# A nanobody against phosphoheptose isomerase

The target is bacterial phosphoheptose isomerase: MKKTYCFDIDGVVCSNTEGEYQNAIPDNSVILKINKLYHEGHKIILFTARGSVTGIDWKEITKKQMHDWQVNYHELLFGKPFADIYIDDKAINSLDWIKEN

The starting nanobody, numbered sequentially along its chain, is: QVQLQESGGGLVQTGGSLRLSCKASGRTFSTLSMAWSRQAPGKQREFVASISWDGGTTYYSGSVKGRFTVSRDNAKETVYLQMNDLKPEDSAVYYCAAVEPYDDESGVYQTTYWGRGTQVTVSS

Predicted complex (target, then binder):
């Protein structure tokens, strides 16, 4: 059955830069797996906390990065609350998820 | 932890070519994702190219795609950037980067290491 997947960007799609997003380096293994889900007909949402604490608009650099790194997605959403820990009954740690093949 | 040294920069005419090298030491090179970024005066650092640890996948900024090629030689612990058809807007300090994978034993999360940079100047 087709599903909707919601991915963080920093620390998932690319390296975590602690706010210096221009320095982010893409994570090839994660991107390939996201793109596989996309091509299998799943809905891909990217949901980021970029700018949530600072109010700075990171939309243009983020869109350019996703394009340069060939990340396929249906929606790119900002406004995710910053948190040290996310607790959710549907969440999977990205490090565990990448190992599931 | 990881030490990176770029080389191969210099002055070149528009339309010319350069090959940059980045030698890595201090960690097993074959586990590192490698990348190139650049920074021109008065501008933010920008992504140029990256290559997966096994060399199987590469990414390029739209501004360099088709002109630049990233490659790696794990035996020499070196990543390369072949730059063809150079333009004045390619003038910048080019930085090599390495991403250290998460290490269960040390508990260290991903760390990005940067080299000191090498200057590329493209003249008219």
């Amino acid at each position: 059955m087709k599903k909707t997947y919601c991915f963080d960007i920093d620390g998932v799609v690319c390296s975590n830069t602690e706010g210096e997003y221009q320095n982010a380096i893409p994570d090839n293994s994660v991107i390939l797996k996201i793109n596989k889900l996309y091509h299998e007909g799943h809905k891909i949402i990217l949901f980021t906390a970029r700018g949530s604490v600072t109010g700075i608009d990171w939309k243009e650099i983020t869109k350019k990065q996703m394009h340069d790194w060939q990340v396929n997605y249906h929606e790119l959403l900002f406004g995710k609350p910053f948190a040290d820990i996310y607790i959710d009954d549907k969440a999977i740690n990205s490090l565990d998820w990448i190992k599931e093949n | 932890q990881v030490q990176l040294q770029e080389s191969g920069g210099g002055l070149v005419q528009t339309g010319g070519s350069l090959r940059l090298s980045c030698k890595a030491s201090g960690r097993t090179f074959s586990t590192l994702s490698m990348a190139w970024s650049r920074q021109a005066p008065g501008k933010q650092r920008e992504f140029v190219a990256s290559i997966s640890w096994d060399g199987g996948t590469t990414y390029y900024s739209g501004s360099v795609k088709g002109r630049f090629t990233v490659s790696r030689d794990n035996a020499k612990e070196t990543v390369y950037l072949q730059m063809n058809d150079l333009k004045p807007e390619d003038s910048a300090v080019y930085y090599c980067a390495a991403v250290e994978p998460y290490d269960d034993e040390s508990g260290v999360y991903q760390t990005t290491y940067w080299g000191r940079g090498t200057q590329v100047t493209v003249s008219s």

All structures and outcomes here are computational predictions, untested by experiment.

## The CDR2 and CDR3 loops

Trial 1 makes the substitution Y59->D in the binder's CDR2. Y59 packs against target P26, N28, I31, W69 and Q70 and hydrogen-bonds to N28. Predicted binding is much weaker, and the parent sequence is kept. No reliable pose emerges, probably because a short, charged side chain cannot cover this largely nonpolar patch.

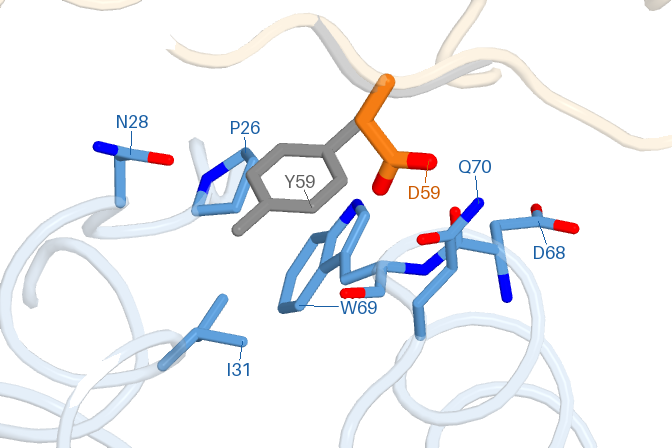
Y59->D is overlaid on the parent's pose near target P26, N28 and W69, with the old side chain gray, the new one orange and target residues blue. Only one of the repeated predictions is pictured each time, with dashes for its possible hydrogen bonds; some don't hold up in repeat predictions, and the text doesn't count them.

Trial 2 changes two CDR3 residues that lack stable target contacts, Y109->R/T111->K. The variant ranks better and becomes the parent sequence. Neither new side chain settles against the target, so contacts do not explain the gain. Added positive charge may help, but neither substitution can be credited alone.

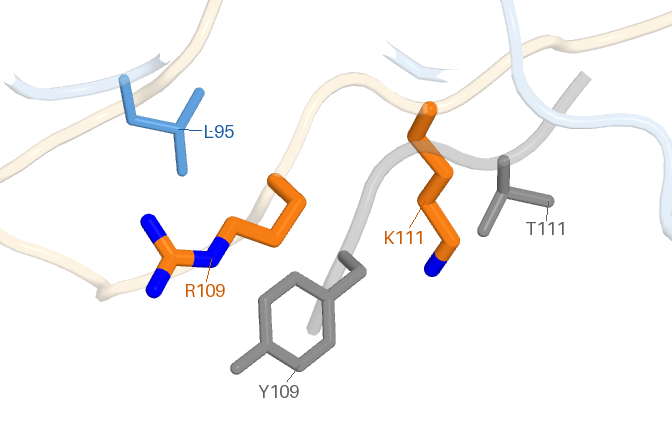
Y109->R/T111->K is shown with target L95.

Trial 3 tries Y59->Q, replacing the ring that lies between target P26 and W69. Predicted binding is sharply reduced, and tyrosine stays. The complex has no dependable pose, suggesting that a neutral hydrogen-bonding group cannot stand in for the ring.

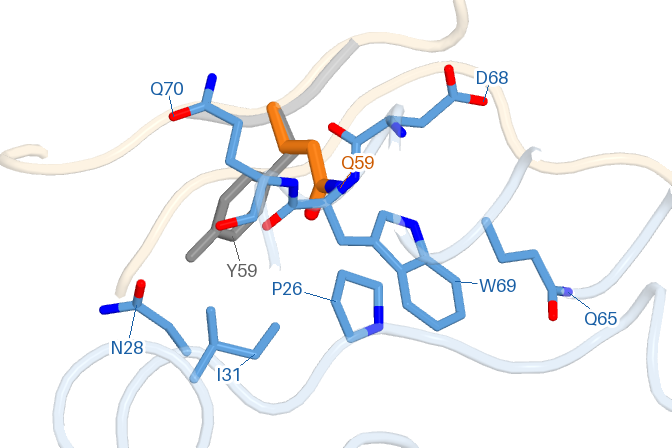
Y59->Q is overlaid on the parent's pose near target P26, N28, I31 and W69.

Trial 4 makes S52->Q in CDR2, where serine rests against target N28. The design ranks worse and is set aside. Glutamine keeps that contact and adds hydrogen bonds to the target backbone at P26 and N28. These may not repay the cost of immobilizing and desolvating a longer polar side chain.

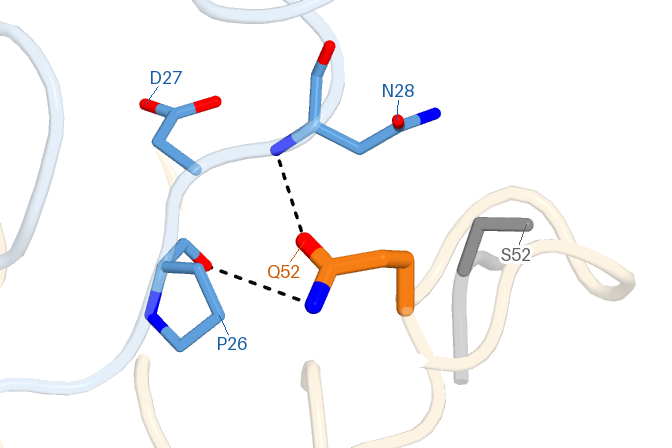
S52->Q is shown with target P26, D27 and N28.

In trial 5, Y59->N exchanges tyrosine's broad packing and bond to target N28 for a small amide. Predicted binding is far weaker, so the parent sequence stands. Asparagine hydrogen-bonds to target N28 and Q70, but the packing disappears, as do the contacts of binder S52 and S61. Polar bonds alone appear insufficient here.

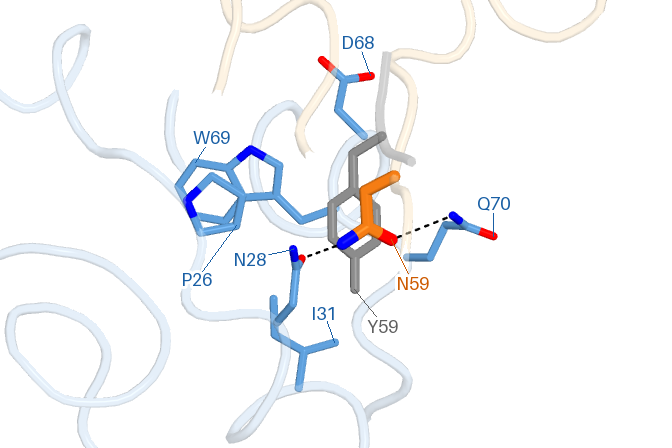
Y59->N is shown with target N28, W69 and Q70.

Trial 6 combines Y59->F/T112->N. Y59 hydrogen-bonds to target N28, while T112 in CDR3 only grazes target S15 and I25. The pair ranks far worse and is dropped. Phenylalanine retains most of the packing but loses target P26 and the hydrogen bond. N112 packs on target I25 and bonds to S15 and the N23 backbone. The missing hydroxyl may matter, although the two effects cannot be separated.

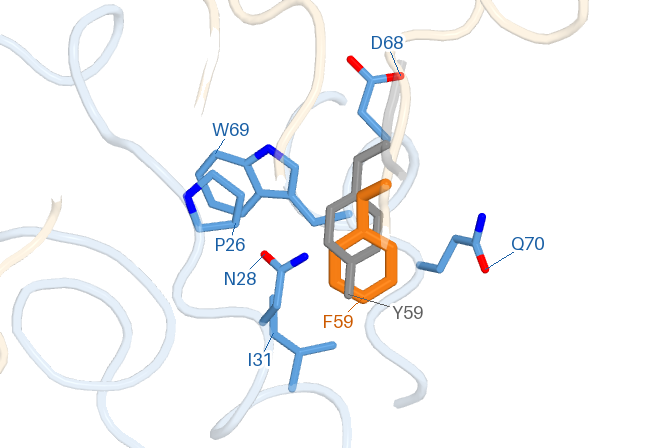
Y59->F is shown with target P26, N28, I31 and W69.

Trial 7 tests Y59->M on the nonpolar patch around target I31 and W69. Predicted binding is greatly reduced, and Y59 remains. Methionine covers much of the patch but makes no hydrogen bond to target N28. In the framework, binder G62 loses its bond to target D68, and binder E46 forms a salt bridge with target K64 while approaching the like-charged D68. A flexible chain seems to position the binder less well than tyrosine.

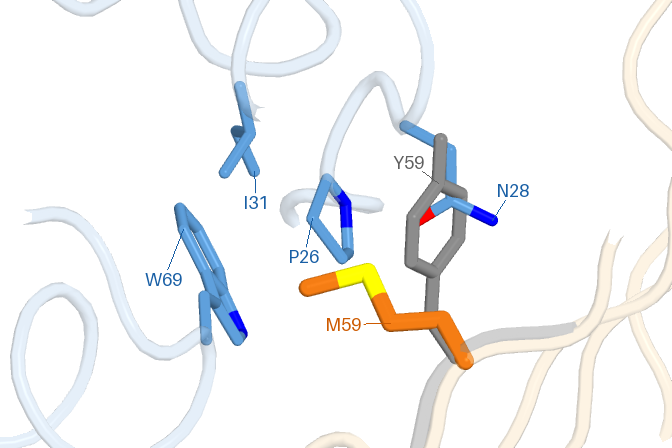
Y59->M is shown with target P26, N28, I31 and W69, with the old binder overlaid on the new pose.

## The surface around target I25

Trial 8 makes T112->I, where threonine lightly brushes target S15 and I25. Predicted binding is stronger, and this becomes the parent sequence. Isoleucine packs against target I25, a plausible gain from pairing nonpolar side chains. The framework also engages differently: binder S37 hydrogen-bonds to target N23, E46 packs on target Q22, and F47 leaves target W69 and forms a backbone-to-backbone bond with Q22.

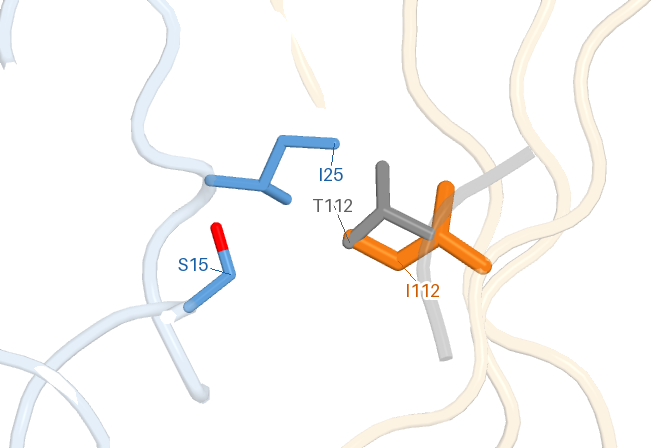
T112->I is shown with target S15 and I25.

Trial 9 pairs T57->D/I112->L, whose original residues pack on target N28 and I25, respectively. The variant ranks much worse and is not kept. Aspartate makes only glancing contact with target N28 and L32. Leucine still meets I25, but several framework contacts with target Q22 and N23 disappear. Either the new charge or the altered branching could be responsible.

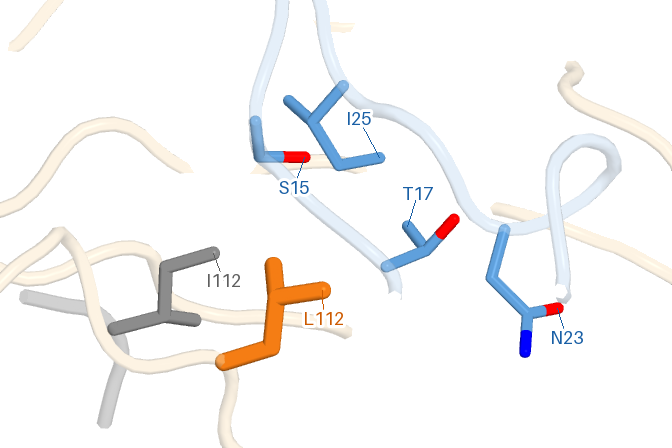
I112->L is shown with target S15, T17, N23 and I25.

Trial 10 shortens the side chain lying against target I25 with I112->V. Predicted binding is much weaker, so isoleucine is retained. Valine scarcely reaches target S15 and I25, and the same framework contacts are lost. Isoleucine's extra carbon apparently supplies the necessary reach.

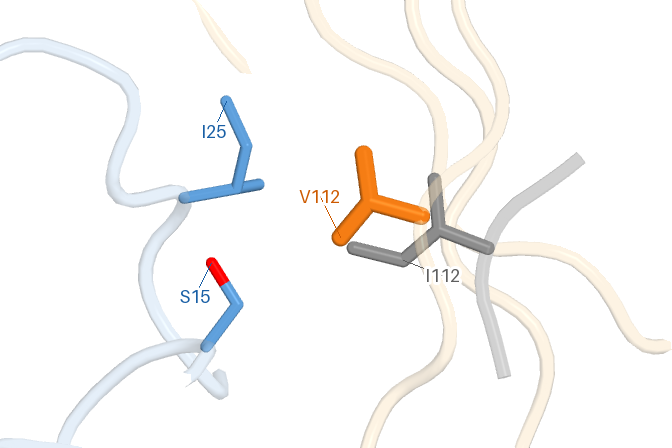
I112->V is shown with target S15 and I25.

In trial 11, I112->R puts a charge in place of that packing on target I25. It ranks far worse, leaving the parent sequence unchanged. The binder adopts a different pose, with arginine hydrogen-bonding to target Y38 and N72. The original nonpolar site probably cannot accommodate a long, charged group.

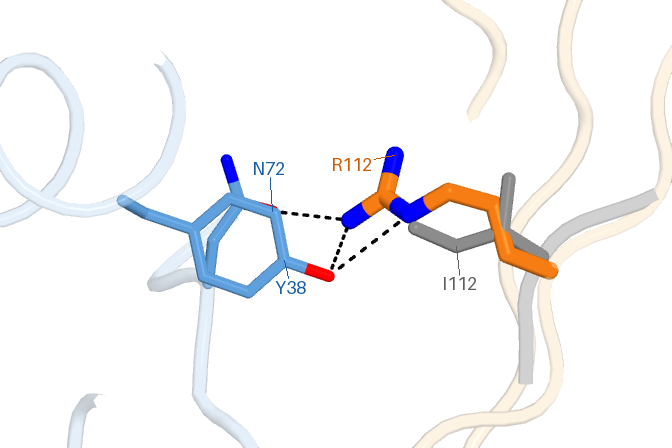
I112->R is shown with target Y38 and N72, with the old binder overlaid on the new pose.

## The loops beside target P26, D27 and N28

Trial 12 makes Y59->M/Q110->K. Y59 covers target P26, N28, I31 and W69, while Q110 in CDR3 packs on target S15 and D27 and bonds to the S15 backbone. Predicted binding is strongly reduced, and both substitutions are discarded. Lysine forms a salt bridge with target D27, but methionine loses W69 and the N28 hydrogen bond, and the pose shifts. Since Y59->M was costly alone, lysine's own effect is uncertain.

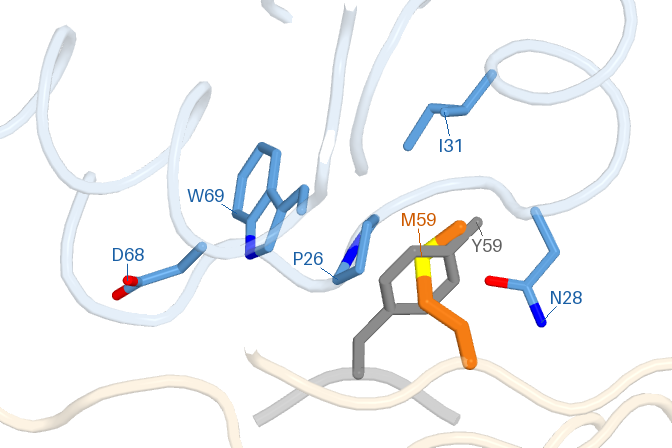
Y59->M is shown with target P26, N28, I31 and W69.

Trial 13 tests K111->A, at a position with no persistent target contact. The design ranks far worse, and lysine stays. Alanine makes no stable contact either, yet the pose shifts and framework contacts with target N23 are lost. Direct contacts offer no explanation, though lysine might influence loop shape or overall charge.

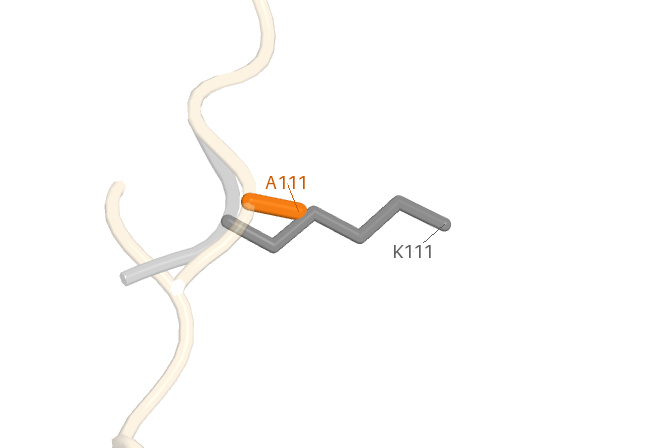
K111->A is shown with the old binder overlaid on the new pose and no target residue near enough to draw.

Trial 14 combines S50->R/P101->S. S50 in CDR2 just brushes target P26, and P101 in CDR3 has no lasting contact. Predicted binding is far weaker, and the parent sequence is retained. No reliable pose is found. Arginine may crowd the interface, or removing proline may loosen CDR3.

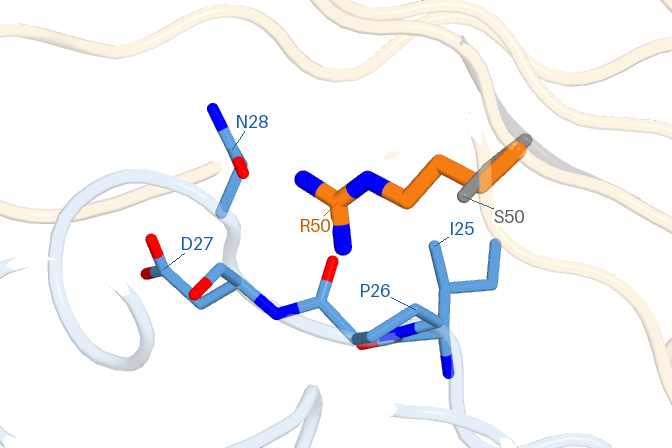
S50->R is overlaid on the parent's pose near target I25, P26, D27 and N28.

Trial 15 makes Y59->I, replacing the ring and hydroxyl that engage target P26, N28, I31 and W69. It ranks worse, though not drastically, and is not adopted. Isoleucine keeps packing on P26, N28 and W69 but loses I31 and the hydrogen bond. Its nonpolar bulk seems to supply only part of what tyrosine does.

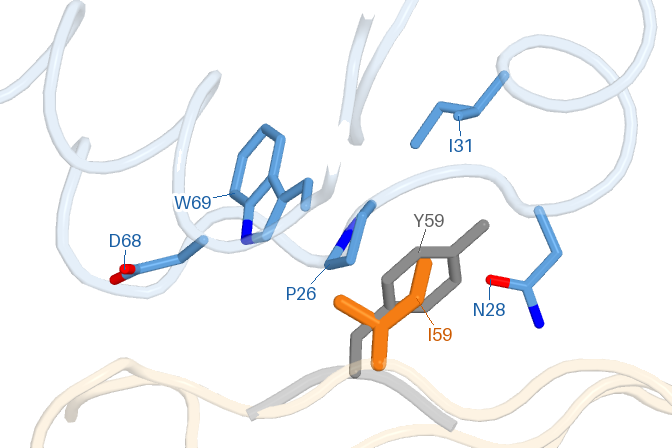
Y59->I is shown with target P26, N28, I31 and W69.

Trial 16 uses T57->G to remove a CDR2 side chain that rests on target N28. Predicted binding is improved, giving a new parent sequence. Glycine hardly touches N28, and binder Q110 and W114 lose packing on target D27 and I25, respectively. Contacts do not account for the gain, which may reflect backbone freedom or relieved crowding.

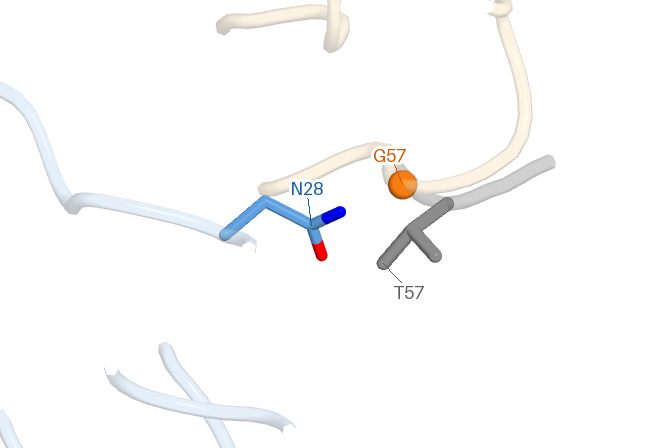
T57->G is shown with target N28.

Trial 17 makes Y59->M/R109->A. Y59 retains its packing and bond to target N28, and in this parent R109 forms a salt bridge with target D27 and packs on L95. The pair ranks much worse and is rejected. Methionine preserves the packing without the hydrogen bond, alanine makes no stable contact, and the pose shifts. Losing the salt bridge may contribute, but Y59->M could explain the decline by itself.

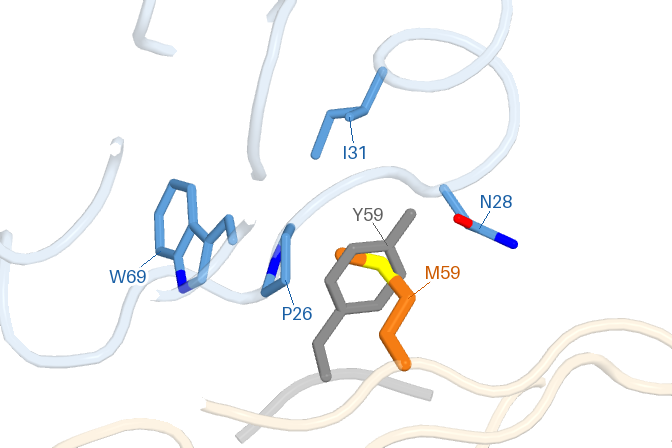
Y59->M is shown with target P26, N28, I31 and W69.

## What the target asks of a binder

The best design comes from trial 16 and carries T57->G/Y109->R/T111->K/T112->I. It ranks far better than the start and has a confidently predicted interface.

Its sequence is: QVQLQESGGGLVQTGGSLRLSCKASGRTFSTLSMAWSRQAPGKQREFVASISWDGGGTYYSGSVKGRFTVSRDNAKETVYLQMNDLKPEDSAVYYCAAVEPYDDESGVRQKIYWGRGTQVTVSS

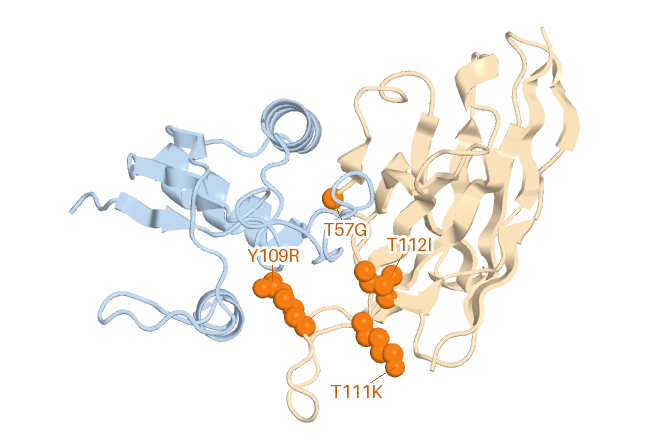
The final complex shows the target in pale blue, the binder in pale orange and side chains that differ from the start as orange spheres.

The predictions favor tyrosine at binder position 59, packing on target P26, I31 and W69 while hydrogen-bonding to N28. They also favor isoleucine at 112, which joins binder A35, F47 and V99 around target I25. Nearby, binder framework residues S37 and Q44 through F47 engage target Q22 and N23.

In CDR3, the preferred design has arginine at 109 and lysine at 111, although lysine's role appears indirect. Binder R109 pairs with target D27, binder D104 pairs with target K99, and binder Y102 and R109 pack on target L95. Beside target N28, small residues are favored: serine at binder position 52 and glycine at 57.

The predictions argue against replacing binder Y59, shortening or charging I112, stripping K111 to alanine, or lengthening S52 to glutamine. On this surface, additional hydrogen bonds appear to be a poor trade for well-fitted nonpolar packing.